Q: A phenylalanine on one strand of the target lies against a small helical binder. The target is the single-stranded DNA-binding protein of Mesomycoplasma ovipneumoniae, with this sequence: MENQVNLIGRLTSSVNFKSSNNKHYIYFNLAVGNNSKTDFFTIFCFNEKFLKLAEWITKGSPLAVRCKLRSFVKNNKRELTLILEDFKLLETKKQFEKRKEKNFETLNLSQSNFDKP

The starting minibinder is: NMSLKEMILFVAYKMSFVIKQMLKSLGGERSQREFIRLIASLIKAGKSKEEILREGRRFFREQMKKHGKEDSEFFDNLIEKKLREFLNRVLQ

In silico complex, binder last:
């Protein structure tokens, strides 16, 4: 019995942290495809051992994931969700550090932003 | 001797990436900036590591309450762990 989704893509934004219904988890969005045709998937991770993933990926990071597909009913409509089961980091520690520097500049944490209310 | 503005930029650059992302998820860039300014000001004022930890955890709890989120002992402990690691590196 097989329920498996394999994706390779890049994060569209930073990882999100959520605490709700006495659970804590992260989620992130992957862009999969090319410039002509790109699909966007939201990946949820509830496994606490995988929370360290958030330390090693951010906006623009390439990532390979293995997920299981789950369904639920919301507003009388069946919705699908992807639950992370495994991952493989596709950039080195050095590459990730450079990405964080680049993203730091785009977060507008400059001196002028800290002087504003 | 760093000015307050220089300390803020230093803390913004060196602060735990995980903490910054958790605060962004909670109250956006405003929550990040406010936290960074708080920690930078406490370091500049010469406050002890434990005092800074206490104030940082208090700020996180207030942000959770402000944004209608449930308390999370796991995230509270994660904030404490990561902030302590940061302070151990910069206050040695």
């Amino acid at each position: 019995m097989e329920n498996q989704v394999n994706l390779i893509g890049r994060l569209t934004s930073s990882v999100n942290f959520k605490s709700s219904n006495n659970k804590h988890y992260i989620y992130f969005n992957l862009a999969v495809g090319n410039n002509s045709k790109t699909d966007f998937f939201t990946i949820f991770c509830f496994n606490e051992k995988f929370l360290k993933l958030a330390e090693w990926i951010t906006k623009g990071s390439p990532l390979a994931v293995r997920c299981k597909l789950r369904s639920f009913v919301k507003n009388n409509k069946r919705e699908l969700t992807l639950i992370l089961e495994d991952f493989k980091l596709l950039e080195t520690k050095k590459q990730f550090e450079k990405r964080k520097e680049k993203n730091f500049e785009t977060l507008n944490l400059s001196q002028s932003n800290f002087d504003k209310p | 001797n760093m000015s307050l503005k220089e300390m803020i930029l230093f803390v913004a650059y060196k602060m735990s990436f995980v903490i910054k992302q958790m605060l962004k998820s909670l109250g956006g860039e405003r929550s990040q900036r406010e936290f960074i300014r708080l920690i930078a000001s406490l370091i500049k004022a010469g406050k002890s590591k434990e005092e800074i930890l206490r104030e940082g955890r208090r700020f996180f709890r207030e942000q959770m309450k402000k944004h209608g989120k449930e308390d999370s002992e796991f995230f509270d402990n994660l904030i404490e762990k990561k902030l302590r690691e940061f302070l151990n590196r910069v206050l040695q």

How should I read what happens when the binder is mutated?

A: Every structure and change in binding here is computed, and none is measured. That phenylalanine is the target's Phe17, and the binder starts with a Phe17 of its own. Each mutant is built on and compared with the reference, the best design so far.

Q: What does arginine 33 to isoleucine do in the binder's third helix?

A: It is predicted to boost binding, and the mutant becomes the reference. Arg33 lay against the target's Asn113 and Phe114. Isoleucine keeps Phe114 and meets Gln111, while binder Glu29 gains target Leu107. A compact hydrophobic side chain probably suits the aromatic ring better than a long, charged one.

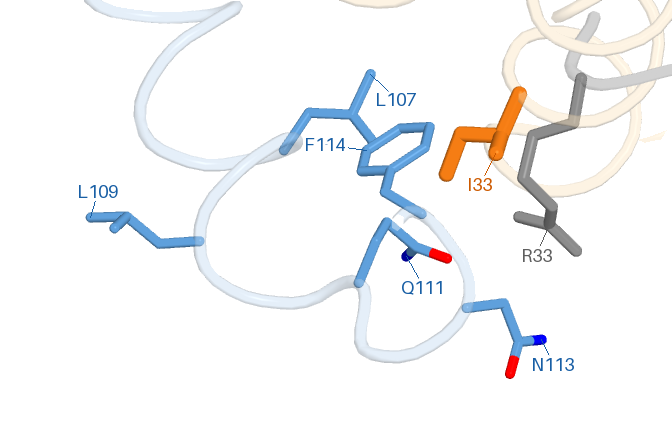
Arginine 33 to isoleucine near the target's Gln111, Asn113 and Phe114, with the old side chain gray, the new one orange and target residues blue. Dashes in these pictures mark polar contacts in a single prediction; the description keeps to bonds found in a majority of the models.

Q: And tyrosine 13 to glutamine, in the first helix?

A: This is expected to be a weaker binder. Tyrosine rested against the target's Glu101 and hydrogen-bonded to it, whereas glutamine only grazes target Phe104. Contacts with the target's Phe17, Phe50 and Leu51 also disappear, so losing nonpolar bulk here may loosen the wider fit.

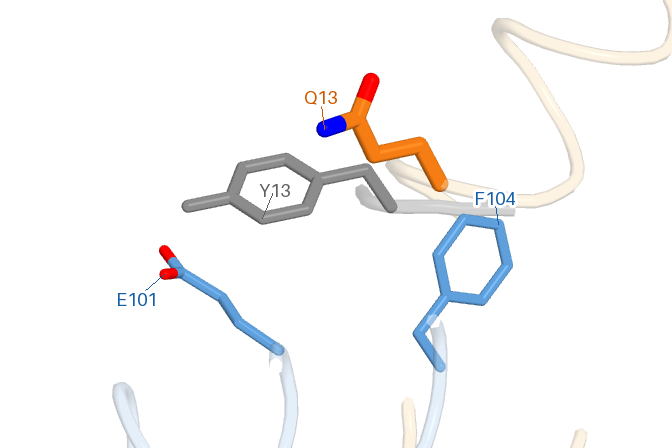
Tyrosine 13 to glutamine beside the target's Glu101 and Phe104.

Q: What about valine 18 to alanine, in the second helix?

A: Binding is predicted to diminish sharply. Valine sits against the target's Phe17 and Glu55, and alanine probably leaves a gap there. The mutant cannot be placed reliably on the target, so its own contacts are unknown.

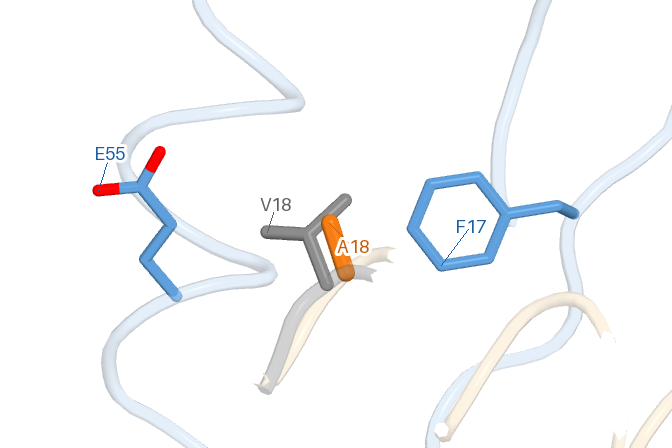
Valine 18 to alanine, laid onto the reference pose, with the target's Phe17 and Glu55.

Q: How does phenylalanine 75 to glutamine fare in the fifth helix?

A: It is predicted to be very harmful. The ring covers the target's Phe17, Lys18, Ser19 and His24, a surface that a flexible, polar amide presumably covers poorly. No dependable binding arrangement emerges.

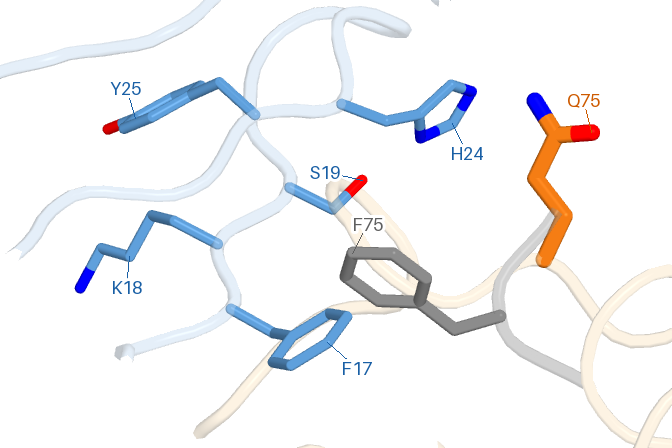
Phenylalanine 75 to glutamine, laid onto the reference pose, near the target's Phe17, Lys18, Ser19 and His24.

Q: Suppose leucine 4 to phenylalanine, isoleucine 33 to valine and lysine 82 to serine come together?

A: The result is expected to be a much weaker binder, with an uncertain position on the target. Leu4 had no lasting contact, Ile33 touched the target's Gln111 and Phe114, and Lys82 formed a salt bridge with target Glu55. Serine cannot supply that charge, but the blame cannot be assigned to any one mutation.

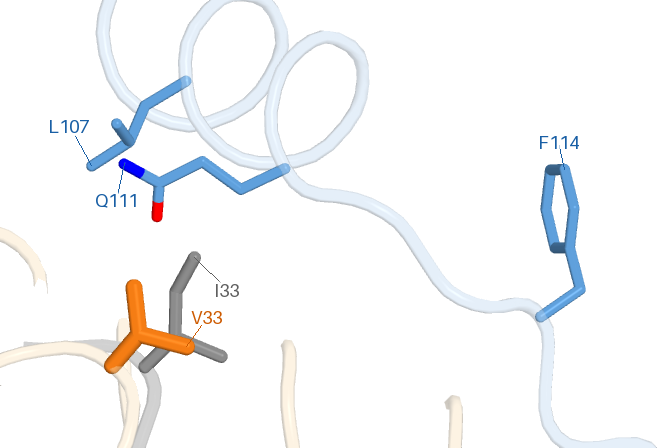
Isoleucine 33 to valine near the target's Leu107, Gln111 and Phe114.

Q: What happens with phenylalanine 75 to leucine?

A: A large drop in binding is predicted, and the mutant finds no convincing placement. Leucine is hydrophobic yet fails like glutamine, which suggests that the patch around the target's Phe17 and His24 needs the size or flat face of a ring.

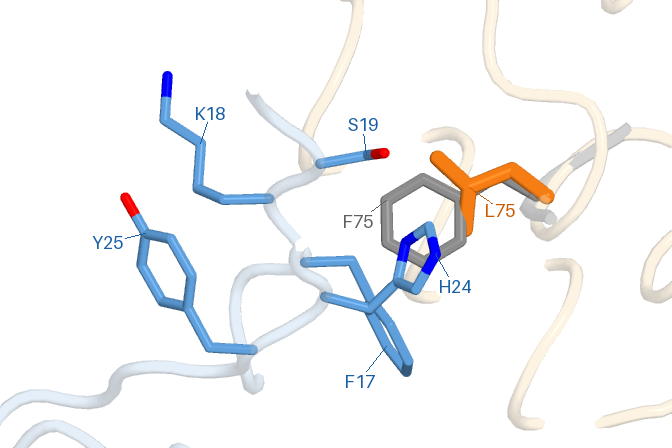
Phenylalanine 75 to leucine near the target's Phe17, Lys18, Ser19 and His24.

Q: And valine 18 to glutamate?

A: That is predicted to be severely harmful. The modelled complex is unreliable, but in valine's place glutamate would put a negative charge against the target's Phe17 and beside its Glu55, probably incurring both burial and repulsion costs.

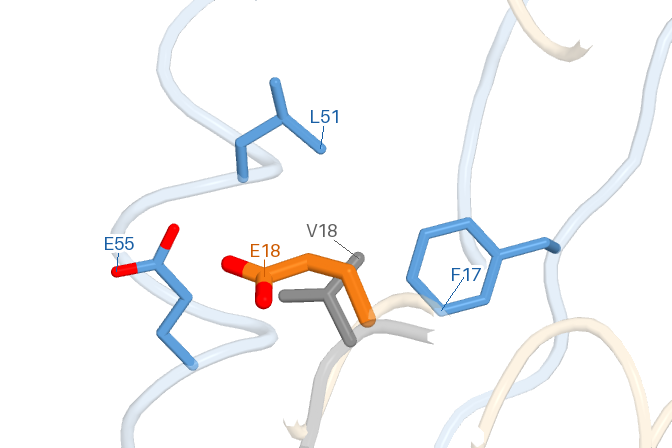
Valine 18 to glutamate, laid onto the reference pose, with the target's Phe17, Leu51 and Glu55.

Q: What of serine 25 to aspartate, further along the second helix?

A: It is predicted to diminish binding greatly, leaving the arrangement in doubt. Serine nestles against the target's Asn16 and Phe17 and hydrogen-bonds to the backbone of Val15 and Phe17. Aspartate is larger and normally cannot donate a hydrogen bond, so it may not suit this strand edge.

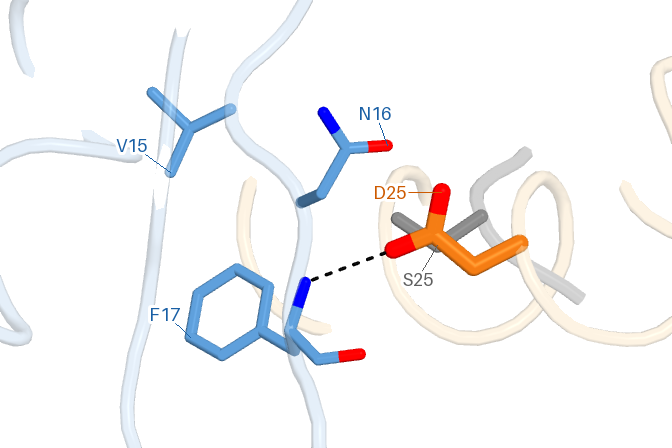
Serine 25 to aspartate beside the target's Val15, Asn16 and Phe17.

Q: Does glutamate 70 to aspartate, in a binder loop, make a difference?

A: The mutant is expected to be a weaker binder. Glutamate only skimmed the target's Ser19, Ser20 and Asn21. Aspartate touches Ser20, with hydrogen bonds from its own backbone to Ser19 and to the backbone of Asn21, while binder Phe74 loses target Phe50. That loss may matter, but the contacts do not clearly explain the result.

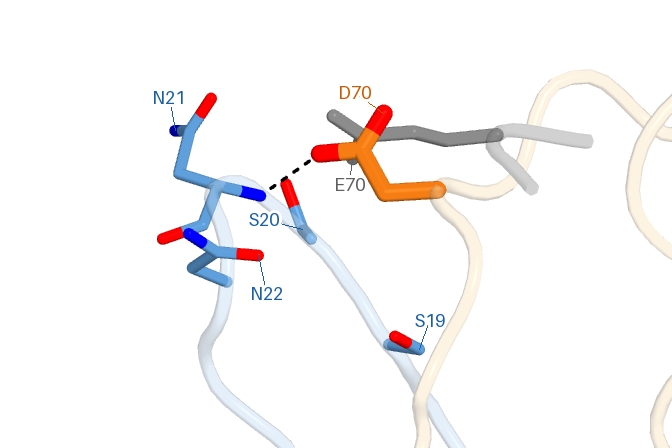
Glutamate 70 to aspartate near the target's Ser19, Ser20 and Asn21.

Q: How about lysine 5 to asparagine, in the first helix?

A: It is predicted to be harmless, with essentially no gain either, so the reference stays. Lysine brushed the target's Asp115 and asparagine brushes its Gln111. Such marginal contacts probably contribute little.

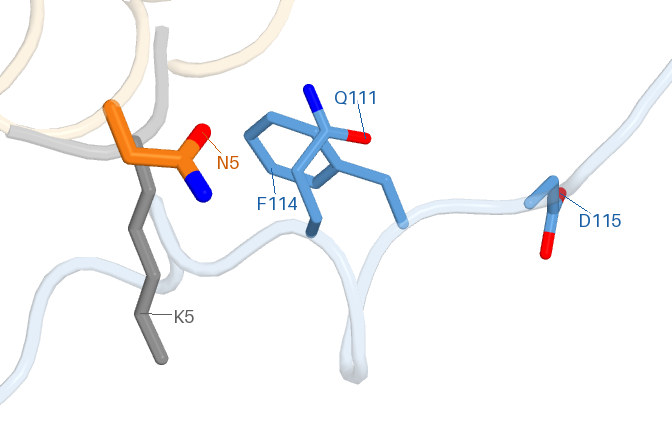
Lysine 5 to asparagine near the target's Gln111, Phe114 and Asp115.

Q: What does phenylalanine 17 to methionine do in the binder's second helix?

A: It is predicted to boost binding greatly, and this mutant takes over as the reference. Methionine keeps the ring's contacts with the target's Thr58, Phe96 and Lys100, and adds Glu55, which its backbone also hydrogen-bonds. Binder Ser16 now bonds to Glu55 too, and binder Val18 reaches target Ala54. Binder Gln21 leaves target Phe17 and bonds to the backbone of target Ile57. The flexible side chain seems to let the helix settle more closely.

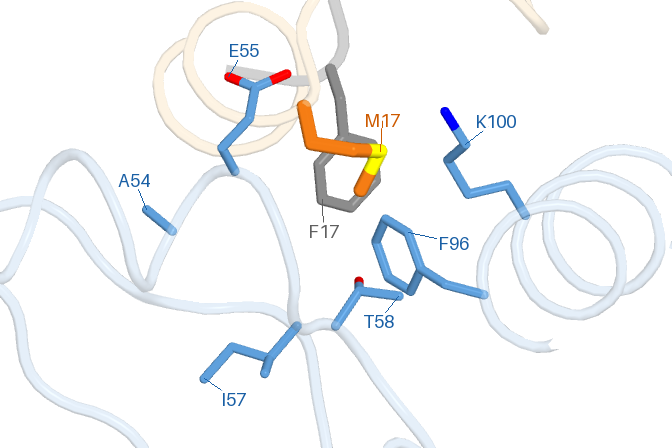
Phenylalanine 17 to methionine among the target's Glu55, Thr58, Phe96 and Lys100.

Q: And methionine 17 to glycine?

A: That is expected to be a far weaker binder. The backbone hydrogen bond to target Glu55 survives, but the side-chain contacts with the target's Glu55, Thr58, Phe96 and Lys100 vanish. Binder Gln21 loses its bond to Thr58, and binder Lys20 comes near the like-charged Lys100. The space apparently needs filling.

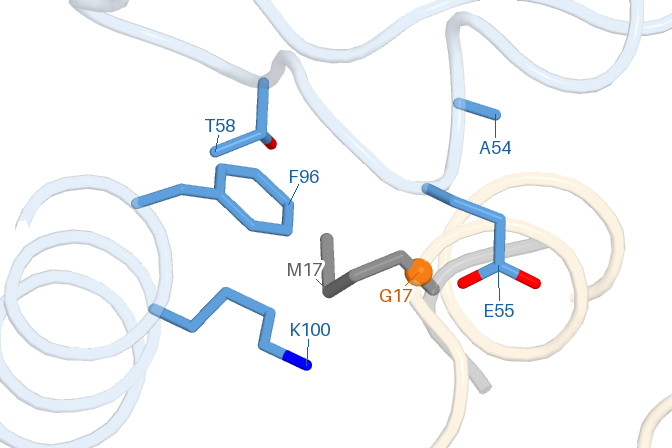
Methionine 17 to glycine among the target's Glu55, Thr58, Phe96 and Lys100.

Q: What about valine 18 to leucine?

A: It is predicted to be very harmful, and no trustworthy complex results. Valine fits among the target's Phe17, Ala54 and Glu55, where leucine may be too long. Together with alanine and glutamate, this suggests a site particular about both shape and polarity.

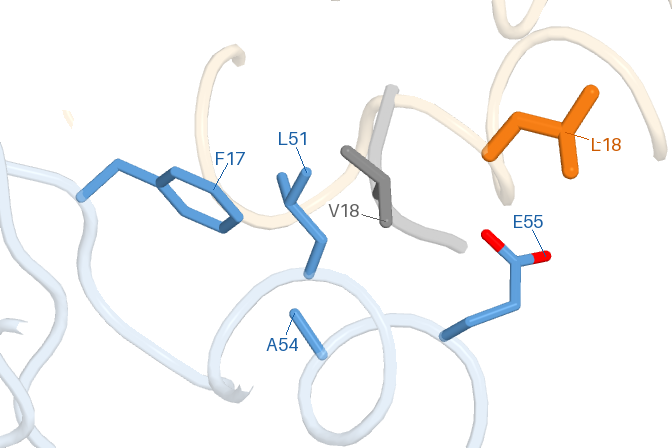
Valine 18 to leucine, laid onto the reference pose, with the target's Phe17, Ala54 and Glu55.

Q: Take isoleucine 36 to lysine, glutamate 70 to lysine and serine 72 to threonine together. What follows?

A: Binding is predicted to diminish steeply. Position 36, in the third helix, has no persistent target contact before or after. In the binder's loop, Glu70 bonded to the backbone of target Asn21 and Ser72 to target Ser19, and neither replacement keeps a hold. Binder Phe75 also loses target His24, and binder Gln21 its bond to target Thr58. The loop may have come loose, though no mutation can be singled out.

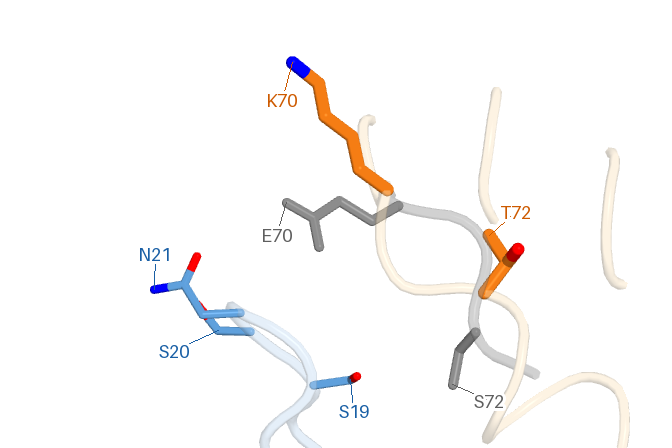
Glutamate 70 to lysine and serine 72 to threonine near the target's Ser19, Ser20 and Asn21.

Q: How does glutamine 21 to histidine fare in the second helix?

A: A much weaker binder is expected, with no well-defined placement. Glutamine touches the target's Ser14, Val15 and Thr58, and hydrogen-bonds to Thr58 and the backbone of Val15, Ala54 and Ile57. A rigid ring probably cannot reproduce the amide's reach and geometry.

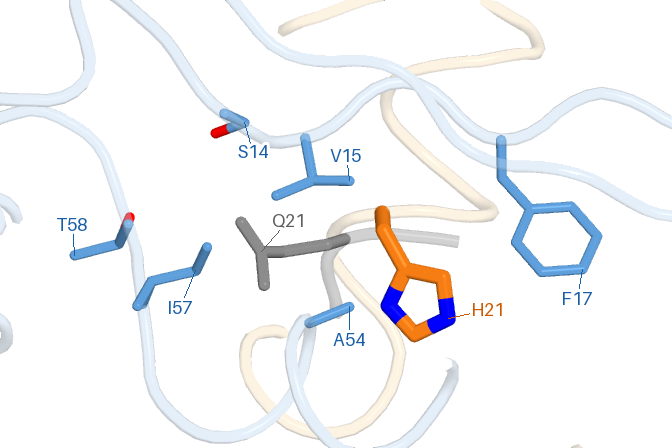
Glutamine 21 to histidine among the target's Ser14, Val15, Ala54, Ile57 and Thr58.

Q: And serine 25 to glycine?

A: This is predicted to be highly harmful, and the modelled position is unreliable. Glycine removes the hydroxyl that bonds to the target backbone at Val15 and Phe17, and may weaken the helix. Since aspartate also fares badly, a small hydrogen-bond donor seems important.

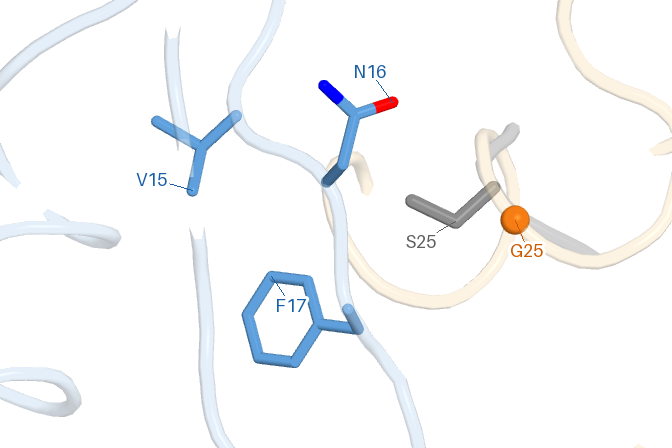
Serine 25 to glycine, laid onto the reference pose, with the target's Val15, Asn16 and Phe17.

Q: What happens with methionine 17 to tyrosine?

A: It is predicted to diminish binding heavily. Tyrosine still touches the target's Thr58, Phe96 and Lys100, and adds hydrogen bonds to Thr58 and the Ile57 backbone. Yet it loses target Glu55, as does binder Ser16, and binder Val18 loses target Ala54. A new salt bridge between binder Lys5 and target Asp115 does not compensate. Like phenylalanine, the ring may keep the helix from seating closely.

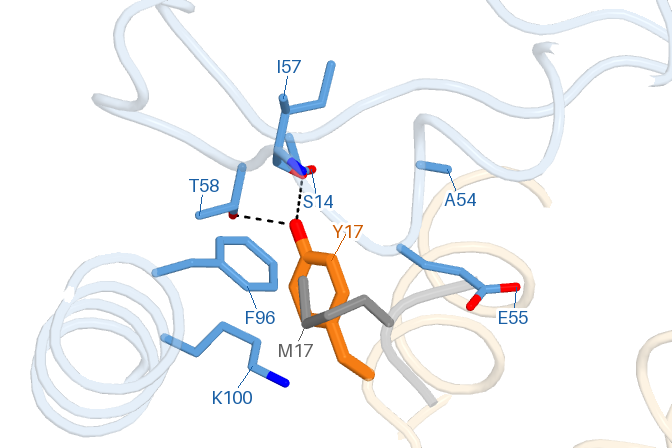
Methionine 17 to tyrosine among the target's Glu55, Ile57, Thr58, Phe96 and Lys100.

Q: What about tyrosine 13 to leucine, glycine 27 to alanine and glutamate 34 to glutamine in combination?

A: The set is predicted to be helpful and is carried into the reference. Leucine keeps tyrosine's contacts with the target's Glu101 and Phe104, and its backbone bonds to target Lys100. Ala27, like the glycine, makes no lasting contact but may steady the second helix. Gln34 newly grazes target Lys116. Binder Lys14 gains a salt bridge with target Glu97 and binder Leu26 meets target Phe17, while hydrogen bonds to the target's Val15 and Asn21 backbone lapse. The credit cannot be divided among the mutations.

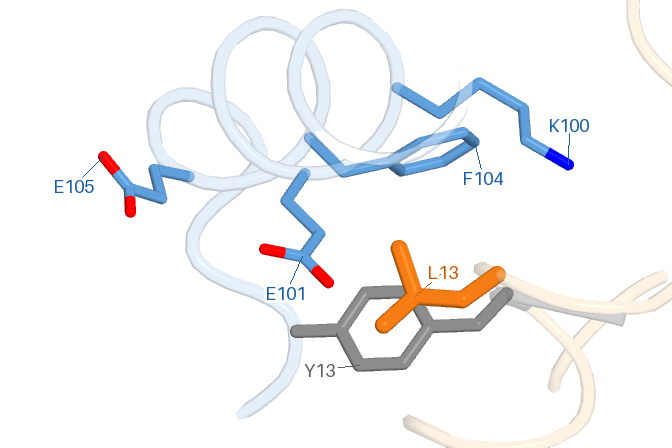
Tyrosine 13 to leucine near the target's Lys100, Glu101 and Phe104.

Q: Which design is best overall?

A: That last mutant, which carries Leu13, Met17, Ala27, Ile33 and Gln34. It is expected to be a far stronger binder than the start, and its interface is modelled with confidence: NMSLKEMILFVALKMSMVIKQMLKSLAGERSQIQFIRLIASLIKAGKSKEEILREGRRFFREQMKKHGKEDSEFFDNLIEKKLREFLNRVLQ

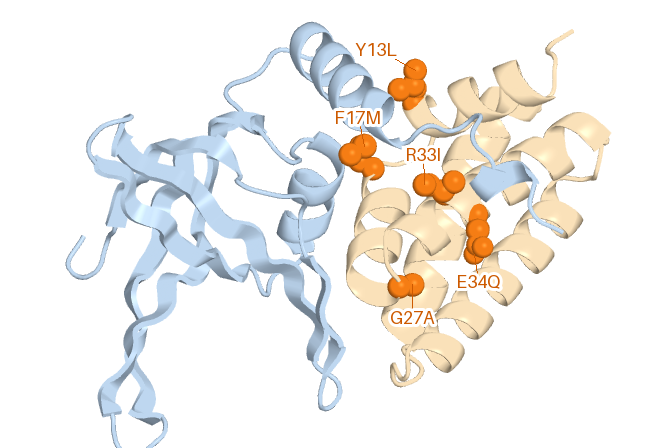
The whole final complex, with the target pale blue, the binder pale orange and the side chains that differ from the start as orange spheres.

Q: So what does this target want from a binder?

A: The predictions favor surrounding the target's Phe17 with closely fitted side chains: valine at binder position 18, an aromatic ring at 75 and a small hydroxyl at 25, accompanied by Met22 and Leu26. They favor flexible methionine at binder position 17, against the target's Thr58, Phe96 and Lys100, and glutamine at 21 to bond with the target backbone. Hydrophobic side chains at binder positions 13 and 33 appear to suit the target's Phe104 and Phe114 respectively. Binder Lys14 and Lys82 pair with the target's Glu97 and Glu55, though neither is tested alone.

The predictions argue against resizing or charging positions 18 and 25, removing the ring at 75, putting a ring or glycine at 17, or using histidine at 21 or glutamine at 13. They also discourage altering the loop at Glu70, where extra hydrogen bonds do not make up for what may be a poorer overall fit.